Engineer: An aromatic side chain stands out at this site on bacterial ribulose-phosphate 3-epimerase: a phenylalanine carried on a loop.

The target sequence is: MKKIQISPSILSADFSQLRNEIKRLEEGGADMIHVDVMDGHFVPNLTMGPPIIKSLRKFTKLPFDVHLMISPVHKYIKDYADAGADIITIHPEATENLAVSIDHIKSLGKKVGVSLNPESKINLITDLLNQIDLVLIMSVNPGFGGQKFMPEVLEKIKELKKIRDQKNIDFDIEIDGGINFDNNKLAIEAGANILVSGTTIFKNNNGDIKKNIDLLKSS

The starting minibinder is: MSPRERRLAEAARLRRRYVAVYRRLARRYRAAGGGDDDDDEETKRYLEEFFPLLARYFRVLAAI

Folding the sequences together gives this model.
Amino acid sequence: MKKIQISPSILSADFSQLRNEIKRLEEGGADMIHVDVMDGHFVPNLTMGPPIIKSLRKFTKLPFDVHLMISPVHKYIKDYADAGADIITIHPEATENLAVSIDHIKSLGKKVGVSLNPESKINLITDLLNQIDLVLIMSVNPGFGGQKFMPEVLEKIKELKKIRDQKNIDFDIEIDGGINFDNNKLAIEAGANILVSGTTIFKNNNGDIKKNIDLLKSS
Amino acid sequence: MSPRERRLAEAARLRRRYVAVYRRLARRYRAAGGGDDDDDEETKRYLEEFFPLLARYFRVLAAI
């Protein structure tokens, strides 16, 4: 049974107190830092690139869980590895050759993730699962604000867990999009072992990050 | 100007501002060859300027 890990989204932190926020995440038991990279092309919003990730590297030794919502992603993999990403997660639709991109990430000594949008099917990655460290299941459409958790994606998580168990492959199942205290148990029961959450971690229970992380882990 | 058009204009202004901050940091990053930056206080100032603007941008977008 895989350990439940929490990957707080850095976009939800109070940036007027950035060093203190990161220290609170570390002391609160965060397992990694989730960094959403958007290029304004693959998704309509723009966030940050390698210089920002490199700068954040100085604040913590926690693993960086970097989600690349950029296209074409294969041209930029090395830049993110050099900037300090520990996990590099790419969308299959953003590369000319997914298998080549997976090999490239691994050759740089990084953990490789592949993300599936809510409408994307597992068959995009089935033949590559033994080469992937992490599958990210989006429970909202990436790059759009104000979306609610889509419980239908839980079926993909159950199927991935079944395949992992049947083939005896070792990969993590991550879920991102609207994760809170109402749905974290459902995600864990379906087979997710990495939960991405933002506002719930930073704002709930008067901003008690440790309490919020402990509650998200308890199913 | 409609309320939606005002929000879109504000979002555009915020985007230009945080992209400008990002570009200044990116120039320093390239000048250093992607290596270590000895001026941690200047880097901290860029991050403390960049992220609040980005957060405001997403807040304005969510209000549309």
């Amino acid at each position: 049974m895989k350990k439940i890990q929490i990957s707080p989204s850095i976009l939800s932190a109070d940036f007027s107190q950035l060093r203190n926020e990161i220290k609170r995440l570390e002391e609160g038991g965060a397992d990694m830092i989730h960094v959403d990279v958007m290029d304004g092309h693959f998704v309509p919003n723009l966030t940050m690139g390698p210089p920002i990730i490199k700068s954040l590297r100085k604040f913590t030794k926690l693993p960086f869980d970097v989600h690349l919502m950029i296209s074409p992603v294969h041209k930029y993999i090395k830049d993110y590895a050099d900037a300090g990403a520990d996990i590099i997660t790419i969308h299959p639709e953003a590369t000319e050759n997914l298998a080549v991109s997976i090999d490239h990430i691994k050759s740089l000594g990084k953990k490789v993730g592949v993300s599936l949008n809510p409408e994307s099917k597992i068959n995009l990655i089935t033949d590559l699962l033994n080469q992937i460290d992490l599958v990210l299941i989006m429970s909202v459409n990436p790059g759009f604000g104000g979306q609610k958790f889509m419980p239908e994606v839980l079926e993909k998580i159950k199927e991935l867990k079944k395949i992992r168990d049947q083939k005896n492959i070792d990969f993590d199942i991550e879920i991102d999009g609207g994760i809170n205290f109402d749905n974290n148990k459902l995600a864990i029961e379906a087979g997710a072992n990495i939960l991405v959450s933002g506002t719930t971690i930073f704002k709930n229970n008067n901003g008690d990050i440790k309490k919020n992380i402990d509650l998200l882990k308890s199913s | 100007m409609s309320p939606r058009e005002r929000r879109l204009a504000e979002a555009a202004r915020l985007r230009r501002r945080y992209v400008a901050v990002y570009r200044r940091l990116a120039r320093r990053y390239r000048a250093a060859g992607g290596g270590d930056d000895d001026d941690d206080e200047e880097t901290k100032r860029y991050l403390e300027e960049f992220f609040p603007l980005l957060a405001r941008y997403f807040r304005v977008l969510a209000a549309i």

Analyst: That is the target's Phe15, and the site also takes in the loop from Pro44 to Gly49 and the helix that follows. All structures here are computed, so every effect on binding is a prediction rather than a measurement.

Engineer: The binder's Asp36 grazes target Lys54, and its Phe50 rests on target Ile52. How does predicted affinity change with D36I+F50Y?

Analyst: It rises, and this variant becomes the parent sequence. Ile36 lies against target Pro51 and Lys54, while Tyr50 keeps the Ile52 contact and hydrogen-bonds to the target's Met48 backbone. Either gain could be responsible.

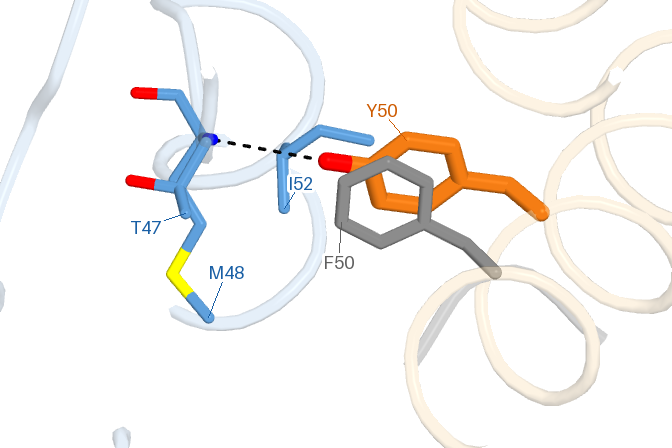
F50Y beside target Thr47, Met48 and Ile52, with the old side chain gray, the new one orange and target residues blue. Dashes in these pictures mark polar contacts in a single prediction; the text goes by what most predictions agree on, which may be fewer bonds.

Engineer: Binder Ile36 has those contacts, and Tyr57 hydrogen-bonds to target Asn45. Tighter or looser after I36D+Y57D?

Analyst: Far looser, by prediction, so neither swap stays. No reliable bound arrangement emerges. Carboxylates may be costly to strip of water here, though the two effects can't be separated.

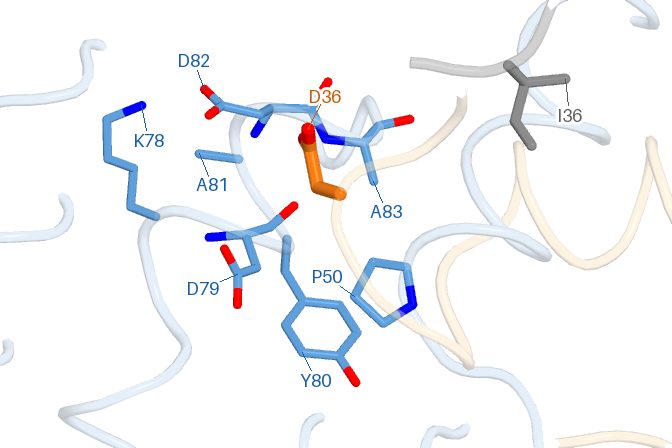
I36D, with the variant overlaid on the earlier pose, near target Pro50 and Lys78 through Ala83.

Engineer: Binder Ala55 sits against target Phe15, and Leu61 brushes target Asn45. Could A55G+L61R boost binding?

Analyst: Yes, a boost is predicted, and both swaps carry forward. Yet Gly55 hardly reaches Phe15, Arg61 has no steady partner, and binder Val19 leaves target Leu46. The contacts don't explain the gain.

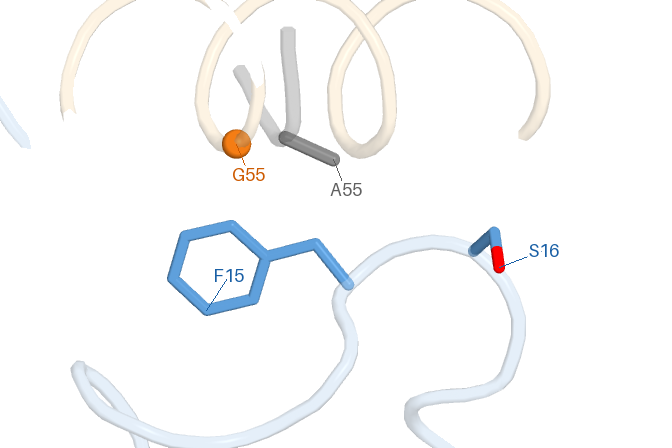
A55G beside target Phe15 and Ser16.

Engineer: Pro52, in the binder's second helix, makes no lasting target contact. Following P52D, how does binding compare with the parent sequence?

Analyst: It is predicted to be better, and the swap is kept. Asp52 has no lasting contact either, though binder Val19 regains target Leu46. Removing a proline may steady the helix.

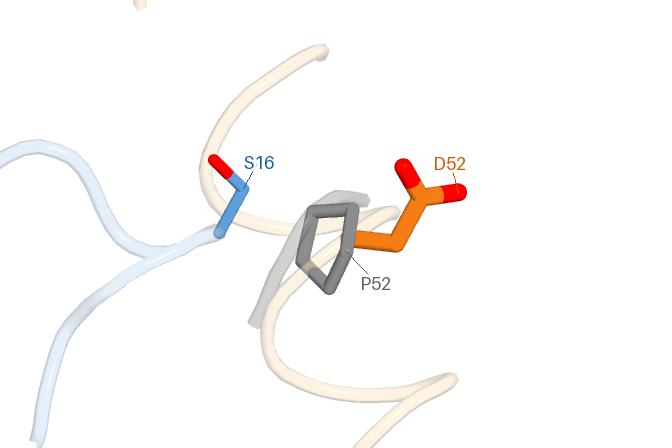
P52D with target Ser16.

Engineer: Binder Leu25 grazes target Ile52, Tyr50 holds target Met48 and Ile52, and Phe58 lies against target Leu11, Phe15 and Thr47. Would L25K+Y50Q+F58M be a step backward?

Analyst: Yes, predicted binding worsens sharply, and the parent sequence stands. The variant can't be placed with confidence. Losing two rings and a leucine probably removes too much nonpolar surface.

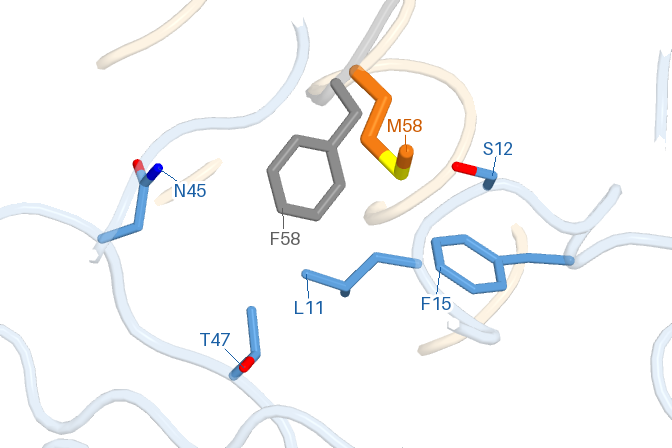
F58M, with the variant overlaid on the earlier pose, among target Leu11, Phe15, Asn45 and Thr47.

Engineer: Binder Tyr57 still hydrogen-bonds to target Asn45. Is Y57F predicted to be the better binder?

Analyst: No, it is predicted comparable, so tyrosine stays. Phe57 leans on Asn45 without the bond, suggesting that the ring is enough.

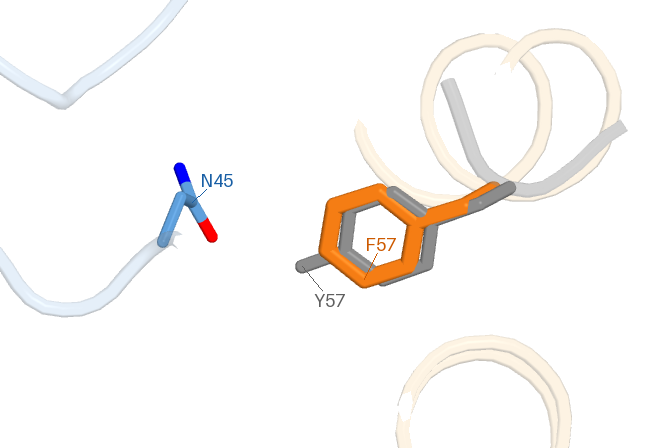
Y57F beside target Asn45.

Engineer: Binder Val19 contacts target Leu46, and Gly35 skims target Lys54. Describe predicted affinity after V19Q+G35D.

Analyst: It holds about steady, and neither swap is adopted. Gln19 still contacts Leu46 and Asp35 only skims Lys54, so the interface seems little changed.

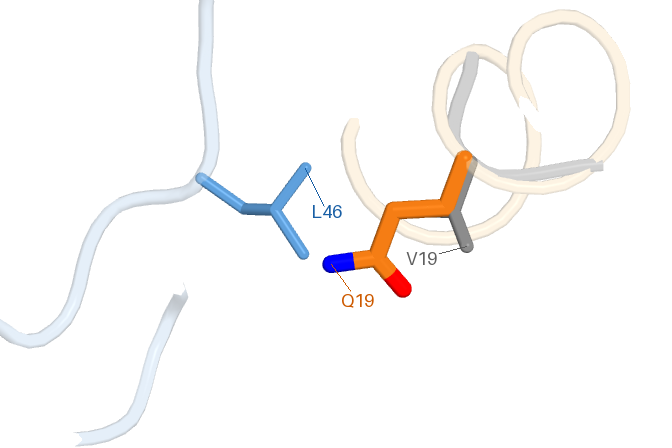
V19Q beside target Leu46.

Engineer: Binder Tyr18 and Val19 both rest on target Leu46, with Tyr18 also hydrogen-bonding to its backbone, and Ile36 meets target Lys54. Tighter or looser with Y18W+V19M+I36Q?

Analyst: Much looser in the prediction, so it is dropped. Trp18 and Met19 still cover Leu46, but the hydrogen bond is gone, and Gln36 only grazes target Lys54 and Asp82. Those losses apparently outweigh new contacts elsewhere, including a salt bridge from binder Asp39 to Lys54.

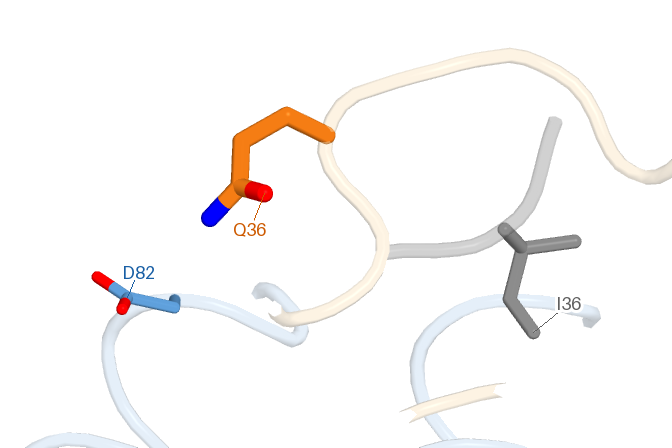
I36Q near target Asp82, with the old binder overlaid on the new pose.

Engineer: Binder Leu25 just reaches target Ile52, while Phe51 nestles among target Phe15, Leu18 and Ile52. Could L25G+F51I strengthen binding?

Analyst: No, it is expected to weaken it greatly, and the parent sequence stays. There is no dependable pose. Isoleucine may underfill the ring's hydrophobic patch, and glycine may loosen the binder's first helix.

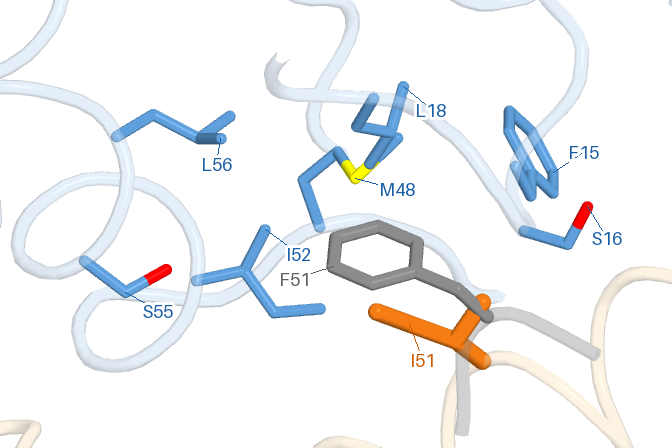
F51I among target Phe15, Leu18, Met48 and Ile52.

Engineer: Binder Gly35 brushes target Lys54, Leu47 meets target Ser55, and Phe58 covers target Leu11, Phe15 and Thr47. How does G35D+L47T+F58L compare with the parent sequence?

Analyst: Its modelled binding is far worse, so it is set aside. Asp35 has no steady partner, Thr47 scarcely reaches Ser55, and Leu58 retains only Phe15. Binder Phe51 gains target Met48, but Ile36 loses Lys54. The smaller side chains at 47 and 58 plausibly leave gaps.

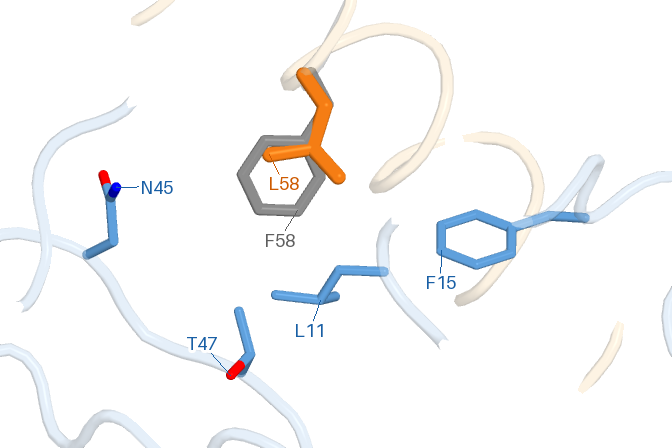
F58L among target Leu11, Phe15, Asn45 and Thr47.

Engineer: Binder Ala26 lightly touches target Pro51, and Ile36 lies along target Lys54. Would A26I+I36K be a step backward?

Analyst: Yes, predicted binding worsens, and neither swap stays. Ile26 reaches target Pro50 and Pro51, but Lys36 has no lasting contact. A positive charge may sit poorly near target Lys54 and Lys58.

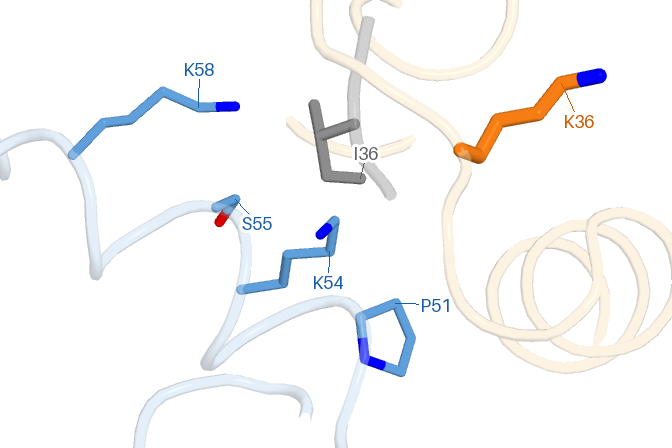
I36K near target Pro51, Lys54, Ser55 and Lys58.

Engineer: Binder Tyr18 holds target Leu46, and Asp38 forms a salt bridge with target Lys58. Is Y18K+D38M predicted to bind better?

Analyst: No, it is predicted far worse and is discarded. No trustworthy pose appears. Losing the tyrosine's ring and hydrogen bond, the salt bridge, or both could account for it.

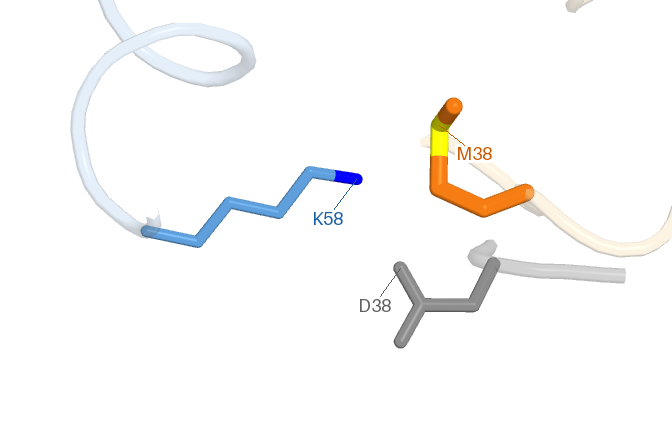
D38M near target Lys58, with the variant overlaid on the earlier pose.

Engineer: Binder Arg28 has no steady target contact, Gly35 grazes target Lys54, and Asp38 pairs with target Lys58. What happens to predicted affinity with R28I+G35D+D38P?

Analyst: It rises, making this the parent sequence. Asp35 takes over the Lys58 bridge, Pro38 settles against target Ser55, Lys58 and Phe59, and Ile28 has no steady partner. Binder Ile36 adds a backbone hydrogen bond to Lys58 and Asp39 pairs with target Arg19, while Val19 leaves target Leu46. Earlier variants carrying G35D show no gain, so proline may reshape the loop to suit it, but no swap is isolated.

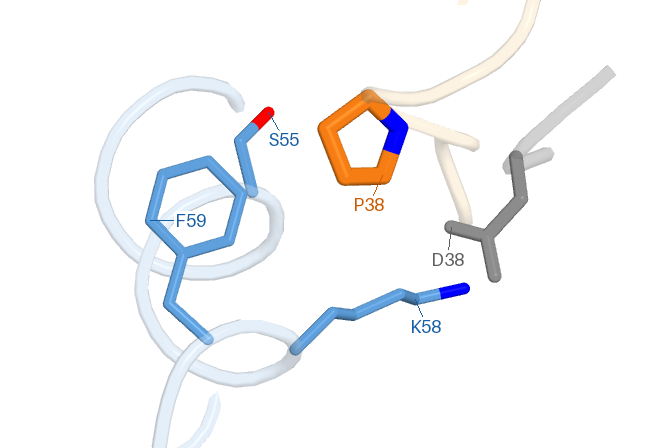
D38P beside target Ser55, Lys58 and Phe59, with the old binder overlaid on the new pose.

Engineer: Binder Tyr18 and Tyr50 bond to the target backbone at Leu46 and Met48, and Tyr29 covers target Pro50, Pro51 and Lys54. Tighter or looser after Y18I+Y29K+Y50L?

Analyst: Computed binding is far looser, so the tyrosines stay. Ile18 and Leu50 still contact target Leu46 and Ile52 but make neither hydrogen bond, Lys29 merely brushes target Asp79, and binder Asp35 loses its bridge. New bonds from binder Tyr22 to the target backbone at Thr47 and Gly49 apparently can't compensate.

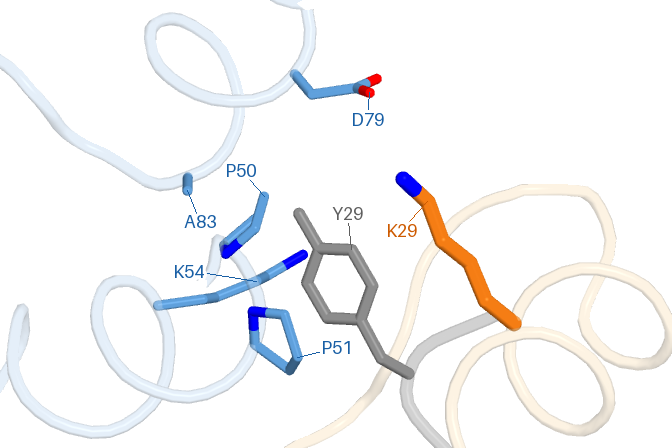
Y29K near target Pro50, Pro51, Lys54, Asp79 and Ala83.

Engineer: Binder Tyr22 lies over target Gly49, Pro51 and Ile52, and Asp35 pairs with target Lys58. Could Y22F+D35E boost binding?

Analyst: No, a large drop is predicted, and the parent sequence remains. Phe22 keeps the same contacts, but Glu35 switches to target Lys54, and binder Ile36 loses its backbone bond to Lys58. The longer acid may shift the loop, though the missing hydroxyl could also matter.

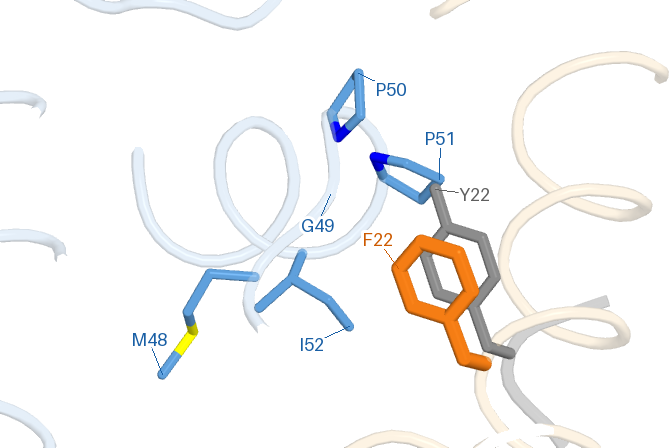
Y22F beside target Met48 through Ile52.

Engineer: Which design comes out best overall?

Analyst: The one carrying R28I+G35D+D36I+D38P+F50Y+P52D+A55G+L61R. It is predicted to bind far better than the start, with a confidently modelled interface.

Its sequence is: MSPRERRLAEAARLRRRYVAVYRRLARIYRAAGGDIDPDDEETKRYLEEYFDLLGRYFRVRAAI

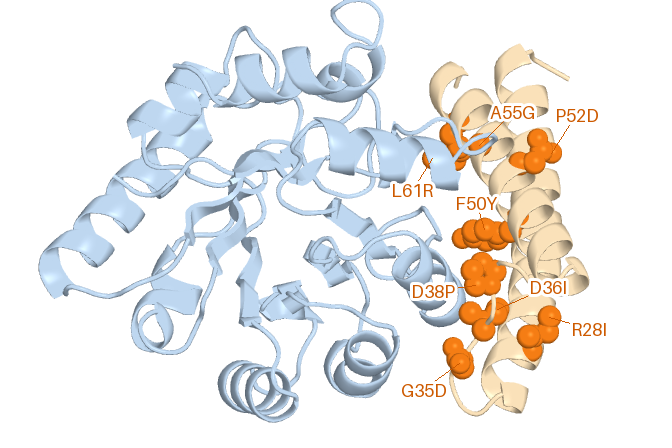
The final complex, with the target pale blue, the binder pale orange and side chains that differ from the start as orange spheres.

Engineer: What does this target want from a binder?

Analyst: The predictions favor aromatic side chains across its nonpolar surface. Binder Phe51 covers target Phe15, Leu18, Met48 and Ile52, Phe58 covers target Leu11 and Thr47, and Tyr22 and Tyr29 meet around target Pro51. Tyrosines at 18 and 50 add hydrogen bonds to the target's loop backbone, while 57 accepts tyrosine or phenylalanine.

In the binder's loop, they favor nonpolar Ile36 and Pro38 against the target helix, with Asp35 and Asp39 facing target Lys58 and Arg19. At binder position 52, aspartate is preferred to proline. They argue against shrinking the aromatics, giving up the backbone hydrogen bonds, or making position 36 polar or charged, although those warnings all rest on swaps made in combination.